User: The target is an ArnR1-like winged helix-turn-helix domain-containing protein from Pyrobaculum. Where does this 75-residue minibinder sit on it?

Target: MKGSKSDLYIIYRLLKILKEKGPLSKTKLALYAYLNYQRAVKYLHYLQEACLVQIDKEVKITRRGLETLEKIEEVLRDLGLGS

Starting binder: SRMTGEELIEKALEIAADLMPGLAERLREIVERAGEMSDEELERELERLADANPEDAPLVADLIDRIIRRMRREQ

Co-folded model of the target and the binder:
């Protein structure tokens, strides 16, 4: 299954950065996540449709986003894939 | 602390439901039949789902595959 690990890990990193640093512009978030801007925006729109982030001038993780992040962390940690 | 394979699968399906609700239902159907599938059959079923939903299904399908293979090895 090509690329699936990368996508989930990228979503994990985006949510984790927002949890730890609070609201951020799309540009700063992309920088912290080591993503180019266009790729970051694609993931952010996906996360907004899933109601895991809110995007106004800045990106902010939602309560649902925090809950999903916790689930991802638990599973990744148990599989030896988290950090 | 370590989760059982069943707990991991339920958590992965919850993640799928959070990301794409319709995908979670399809993944659960595969998981419920996984005990009747070889490793190769399971991989094919998950690949079929990923191919039909190329932007969504790969996010969680790989996680499900890893969990089920781990459960089978612990047998």
């Amino acid at each position: 299954m090509k690329g699936s690990k990368s996508d989930l890990y990228i979503i994990y990193r985006l949510l984790k950065i927002l949890k730890e640093k609070g609201p951020l512009s799309k540009t700063k978030l992309a920088l912290y996540a080591y993503l180019n801007y266009q790729r970051a925006v694609k993931y952010l729109h996906y996360l907004q449709e899933a109601c895991l982030v809110q995007i106004d001038k800045e990106v902010k993780i939602t309560r649902r986003g925090l809950e999903t992040l916790e689930k991802i962390e638990e599973v990744l940690r148990d599989l030896g894939l988290g950090s | 602390s370590r989760m059982t394979g069943e707990e991991l699968i339920e958590k992965a399906l919850e993640i799928a439901a959070d990301l794409m609700p319709g995908l979670a239902e399809r993944l659960r159907e595969i998981v419920e039949r996984a005990g009747e599938m070889s490793d190769e059959e399971l991989e094919r079923e998950l690949e079929r789902l990923a191919d039909a939903n190329p932007e969504d299904a790969p996010l969680v399908a790989d996680l499900i595959d890893r969990i089920i293979r781990r459960m089978r090895r612990e047998q």

Model: It covers a mostly helical surface, where the target's Ile11, Tyr46, Ile72, Val75 and Leu79 offer nonpolar contacts and its Lys71, Glu74 and Asp78 supply charges. All structures and outcomes here come from computational prediction rather than measurement, so real binding may differ. Each mutant is compared with the template, the best design so far.

User: What happens with p.Ile15His, p.Pro58Lys and p.Arg66Met in the binder?

Model: Ile15, in helix 1, rests against target Lys71, Ile72 and Val75. In helix 2, the Pro58 backbone hydrogen-bonds to target Ser4, and Arg66 touches target Lys5 and Leu81. Predicted binding is greatly reduced, with no reliable placement of the binder. Histidine may be too polar for that patch, though its effect is not isolated.

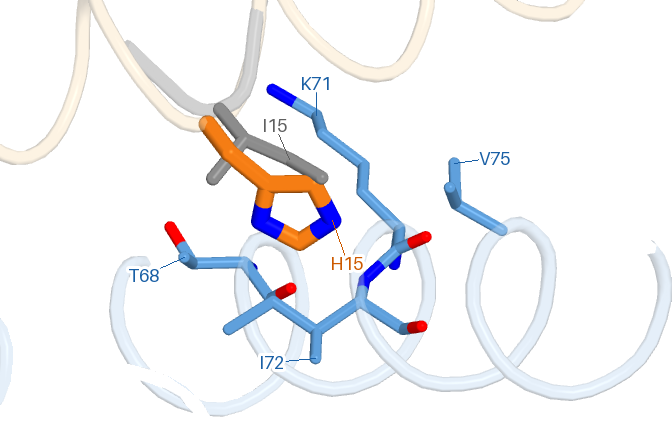
Here p.Ile15His is overlaid on the template pose near target Lys71, Ile72 and Val75, with the old side chain gray, the new one orange and target residues blue. Here and below, any dashes link polar atoms that lie close in one sampled model; the discussion ignores those that don't recur across predictions.

User: And p.Pro21Glu, p.Leu59Phe and p.Asp62Glu?

Model: Pro21, in helix 1, has no stable target contact. In helix 2, Leu59 meets target Asp7, Ile11 and Tyr46, and Asp62 meets target Lys5. Predicted affinity is far lower, and the binding arrangement is uncertain. Phenylalanine might crowd the interface, but any of the three could be responsible.

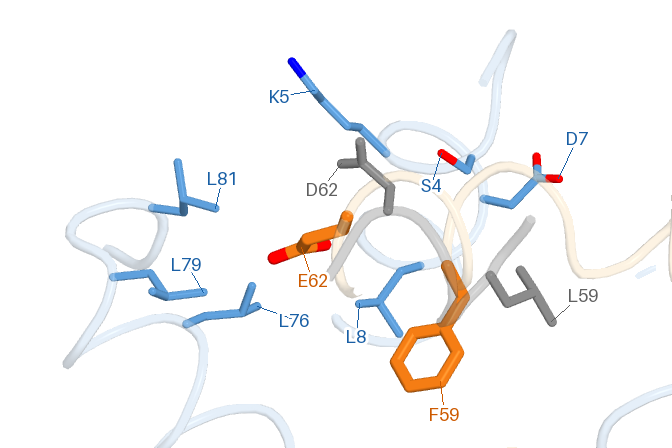
The template pose with p.Leu59Phe and p.Asp62Glu overlaid, near target Lys5, Asp7 and Leu8.

User: How about p.Met3Tyr with p.Leu8Ile?

Model: Met3, in the opening loop, lies against target Glu74 and Asp78, its backbone hydrogen-bonding to the latter. Leu8, in helix 1, touches target Val75 and Asp78. The pair is predicted to diminish binding sharply, leaving no dependable complex. Both replacements remain largely nonpolar, which suggests that shape matters here.

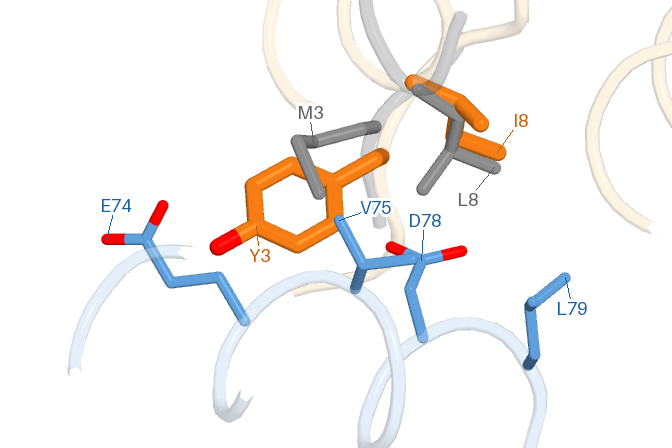
An overlay of p.Met3Tyr and p.Leu8Ile on the template pose, beside target Glu74, Val75 and Asp78.

User: What do p.Arg2His, p.Glu47Phe and p.Glu55Asp do?

Model: Loop residue Arg2 forms a salt bridge with target Asp78 and hydrogen-bonds to its backbone. In helix 2, Glu47 grazes target Met1 and Glu55 grazes target Lys42. Predicted binding is much weaker, and new contacts cannot be assigned. Histidine, shorter and mostly neutral, probably cannot keep the salt bridge, which is one possible cause.

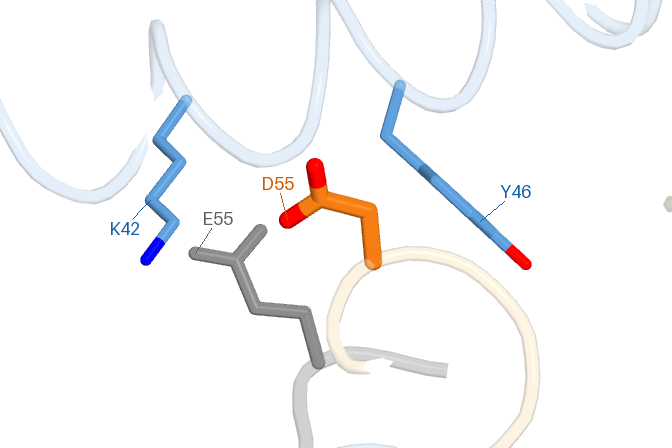
The p.Glu55Asp substitution with target Lys42 and Tyr46.

User: What about p.Ser1Arg, p.Lys11Phe and p.Met20Glu?

Model: Terminal Ser1 only brushes target Asp78. In helix 1, Lys11 lies along target Lys71 and Val75 and pairs with Glu74, while Met20 touches target Tyr46. Predicted affinity is much lower, without a trustworthy pose. Phenylalanine cannot form a salt bridge, and glutamate puts charge at a nonpolar contact; either may contribute.

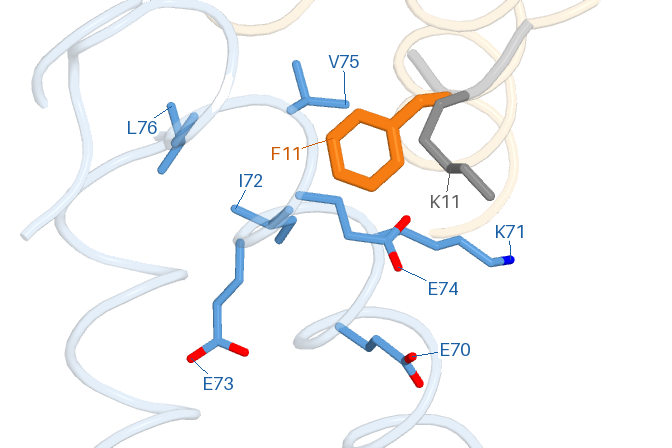
The template pose with p.Lys11Phe overlaid, near target Lys71, Glu74 and Val75.

User: And p.Glu14Arg, p.Ile15Val and p.Arg70Met?

Model: Glu14, beside Ile15 in helix 1, touches target Lys71. Arg70, in helix 2, holds target Asp78 through a salt bridge and a hydrogen bond to its backbone. Predicted binding is heavily reduced, and the binder's position is unresolved. Plausible causes are repulsion from target Lys71, looser packing by valine and lost pairing with target Asp78.

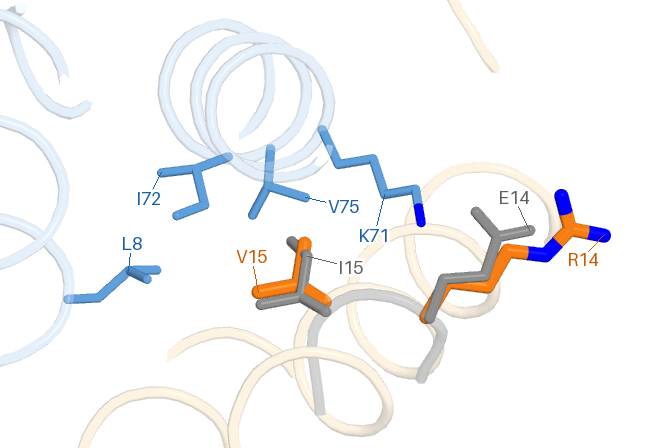
The p.Ile15Val and p.Glu14Arg substitutions by target Leu8, Lys71, Ile72 and Val75.

User: What does p.Pro21Glu do alone?

Model: Pro21 has no lasting partner on the target. Predicted binding is far weaker, with no convincing placement. The contacts do not explain why this template responds so strongly.

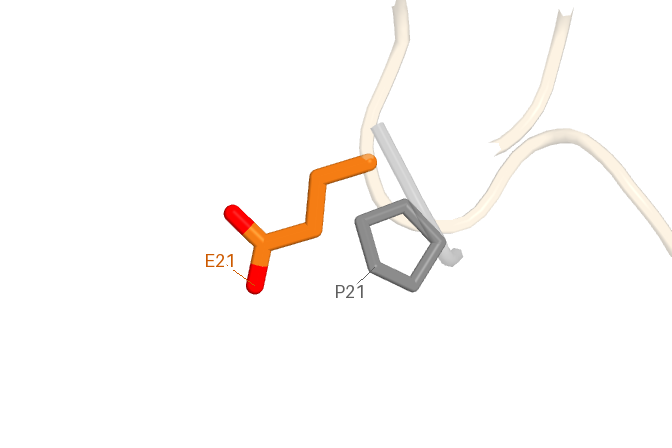
An overlay of p.Pro21Glu on the template pose, with no target residue close enough to draw.

User: How does p.Glu14Leu with p.Asp18Asn fare?

Model: Both helix 1 residues meet target Lys71, Asp18 through a salt bridge, and Asp18 also hydrogen-bonds to target Thr68. This mutant is predicted to diminish binding greatly, and its contacts are uncertain. Removing two negative charges beside a lysine likely costs electrostatic attraction.

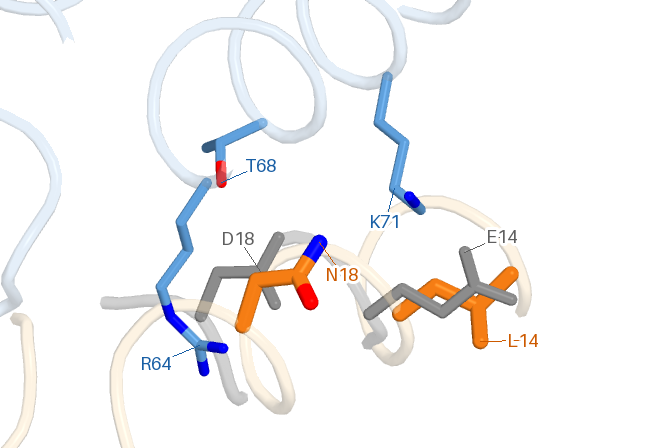
The p.Asp18Asn and p.Glu14Leu substitutions with target Arg64, Thr68 and Lys71.

User: And p.Ile67Arg?

Model: Ile67, in helix 2, sits against target Leu79. Predicted affinity is far lower, and no reliable pose emerges. A long, charged side chain probably suits this hydrophobic contact poorly. The starting design remains the template.

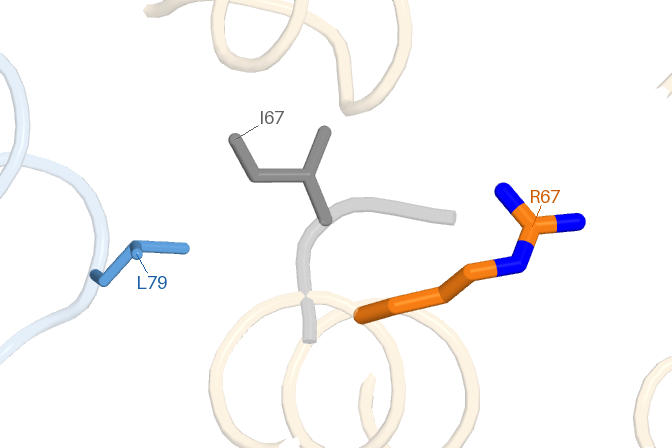
The template pose with p.Ile67Arg overlaid, beside target Leu79.

User: What about p.Leu49Asn?

Model: Leu49, in helix 2, has no stable target contact. Predicted binding is improved, and this mutant becomes the template. Asn49 has no steady partner either, but binder Leu19 gains contact with target Ile11, while binder Glu14 leaves target Lys71. The effect seems indirect, perhaps through how the helices settle together.

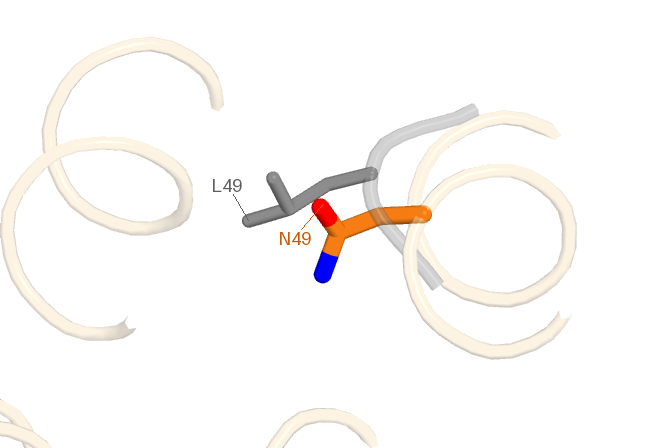
The p.Leu49Asn substitution, with no target residue near enough to show.

User: What happens with p.Asp18Trp and p.Leu19Arg?

Model: Asp18 bonds with target Thr68 and Lys71. Its neighbour Leu19 touches target Ile11 and Tyr46, with a backbone hydrogen bond to the tyrosine. Predicted binding is much weaker, with no dependable arrangement. The pair plausibly mismatches both surfaces, putting bulk in place of a salt bridge and charge against nonpolar side chains.

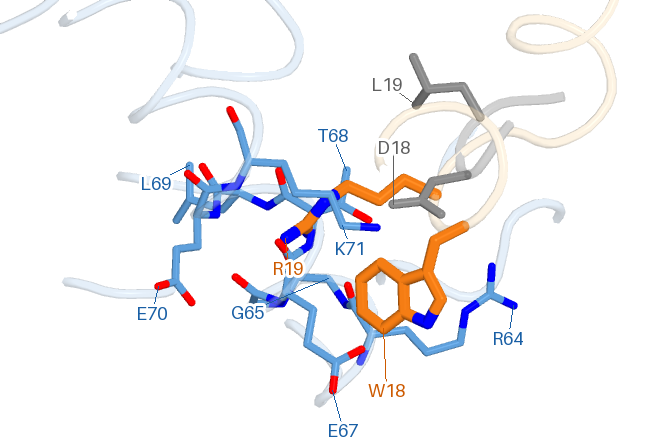
An overlay of p.Leu19Arg and p.Asp18Trp on the template pose, near target Arg64, Thr68 and Lys71.

User: And p.Pro21Glu, p.Pro54Val and p.Glu55Phe?

Model: In this template, neither Pro21 nor helix 2's Pro54 and Glu55 consistently touches the target. Predicted affinity is higher, so all three substitutions carry forward. Val54 meets target Tyr46, and Phe55 meets target Tyr43 and Tyr46, while Glu21 has no steady partner. Binder Pro58 gains target Leu8, and binder Leu59 gains target Tyr9 and Ile72; binder Met20 and Leu63 lose target Tyr46 and Leu79, respectively.

Covering the tyrosines with nonpolar side chains may explain the gain, though no substitution earns sole credit. Since p.Pro21Glu is damaging alone in the starting design, its effect is apparently outweighed or dependent on context.

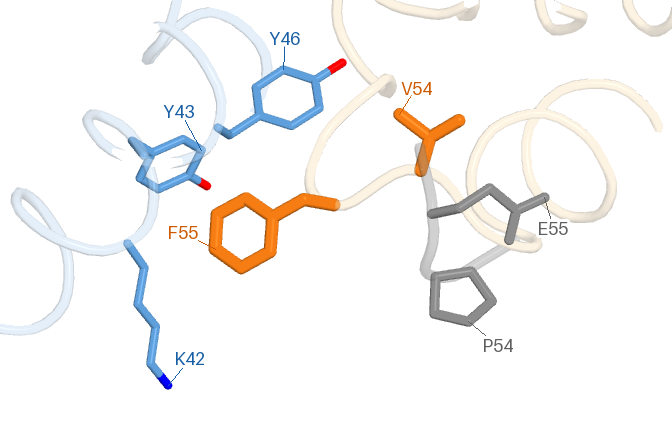
The p.Glu55Phe and p.Pro54Val substitutions by target Lys42, Tyr43 and Tyr46, with the old binder overlaid on the new pose.

User: How about p.Arg48Glu, p.Pro58Gly and p.Leu59Ile?

Model: All lie in helix 2. Arg48 lacks a regular target partner, Pro58 touches target Leu8, and Leu59 meets target Tyr9 and Ile72 while sharing a backbone hydrogen bond with target Leu8. Predicted binding is greatly reduced, and the pose is uncertain. Glycine might loosen the helix, but the three effects cannot be separated.

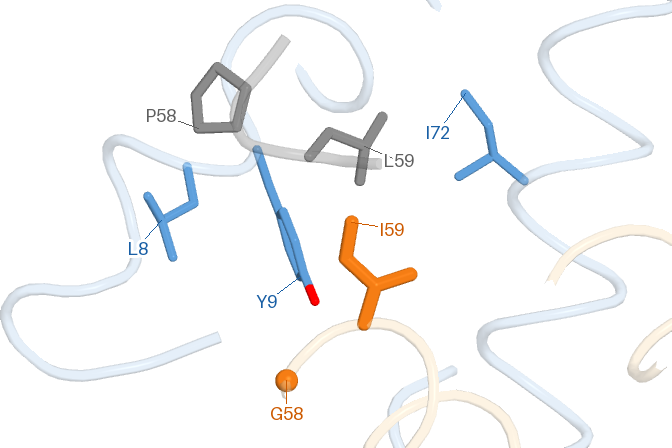
The template pose with p.Leu59Ile and p.Pro58Gly overlaid, near target Leu8, Tyr9 and Ile72.

User: What about p.Asp56Phe with p.Leu59Ile?

Model: Asp56, in helix 2, touches and hydrogen-bonds to target Tyr43, and Leu59 has the contacts just described. The pair is predicted to boost binding and joins the template. The binder shifts, setting Phe56 against target Ile11, Tyr46, Leu47 and Ala50, and Ile59 against target Gly3, Asp7 and Leu8.

Target Arg64 gains a salt bridge with binder Glu21 and a hydrogen bond with the backbone of binder Asp18. Binder Leu19 loses its contact with target Ile11 and its bond to Tyr46, and binder Pro58 leaves target Leu8. An aromatic ring likely suits this hydrophobic patch better than aspartate, although neither substitution appears alone.

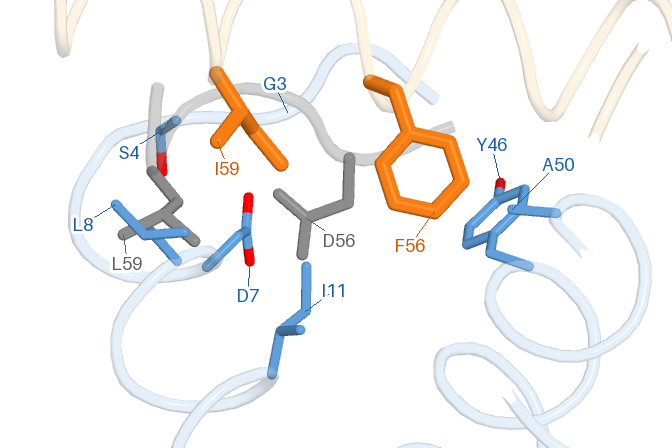
The p.Leu59Ile and p.Asp56Phe substitutions among target Asp7, Leu8, Ile11, Tyr46 and Ala50.

User: And p.Leu23Val with p.Phe55Trp?

Model: Leu23, in helix 1, touches target Glu49 and Ala50, and Phe55 lies against target Asp7, Ile11, Tyr43 and Tyr46. Predicted binding is essentially unchanged, so the template stays. Trp55 adds target Lys2 and Gly3, and binder Asn49 hydrogen-bonds to target Glu49. However, Val23 keeps only target Ala50, and binder Phe56 loses target Ile11 and Leu47. The gains and losses may cancel.

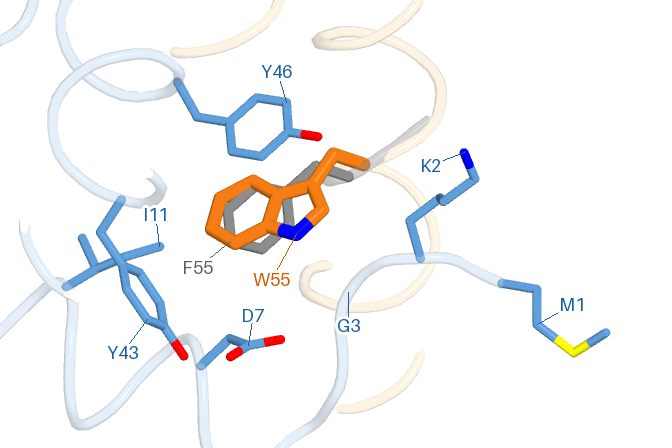
The p.Phe55Trp substitution with target Lys2, Gly3, Asp7, Ile11, Tyr43 and Tyr46.

User: What does p.Phe56Pro do?

Model: Phe56 covers target Ile11, Tyr46, Leu47 and Ala50. Predicted affinity is far lower. Pro56 keeps only target Tyr46. Binder Phe55 and Pro58 pick up target Met1 and Ser4, but helix 1 loses contacts, including Glu21's salt bridge. Proline probably cannot fill the ring's space and may also distort the helix.

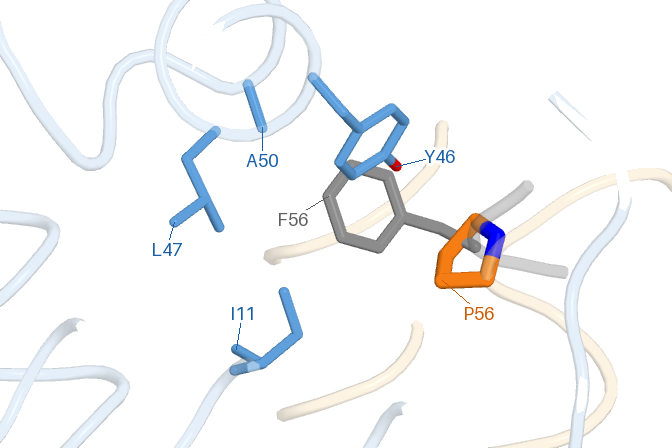
The p.Phe56Pro substitution beside target Ile11, Tyr46, Leu47 and Ala50.

User: Which design is best overall?

Model: It is the template carrying p.Pro21Glu, p.Leu49Asn, p.Pro54Val, p.Glu55Phe, p.Asp56Phe and p.Leu59Ile. Its predicted binding is much stronger than the starting design's, and its interface is modelled with confidence.

Final binder: SRMTGEELIEKALEIAADLMEGLAERLREIVERAGEMSDEELERELERNADANVFFAPIVADLIDRIIRRMRREQ

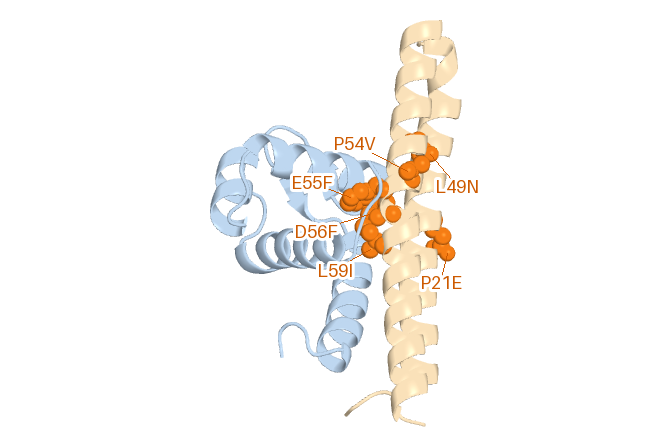
The whole final complex, with the target pale blue, the binder pale orange and side chains that differ from the start as orange spheres.

User: What does this target want from a binder?

Model: The predictions favor aromatic side chains at binder positions 55 and 56, covering the target surface around Ile11, Tyr43 and Tyr46. Position 56 has the most direct support, while tryptophan at 55, paired with valine at 23, offers no net gain. Aliphatic residues at binder positions 8, 15, 59, 63 and 67 cover target Leu8, Ile72, Val75 and Leu79.

Around that core, the favored design pairs binder Lys11 with target Glu74, Asp18 with target Thr68 and Lys71, Glu21 with target Arg64, and Arg70 with the backbone of target Asp78.

The predictions argue against proline at binder position 56, arginine at 67, and glutamate at 21 alone in the starting design. Less directly, because those substitutions come in groups, they discourage removing the salt bridges or putting charge on the hydrophobic contacts.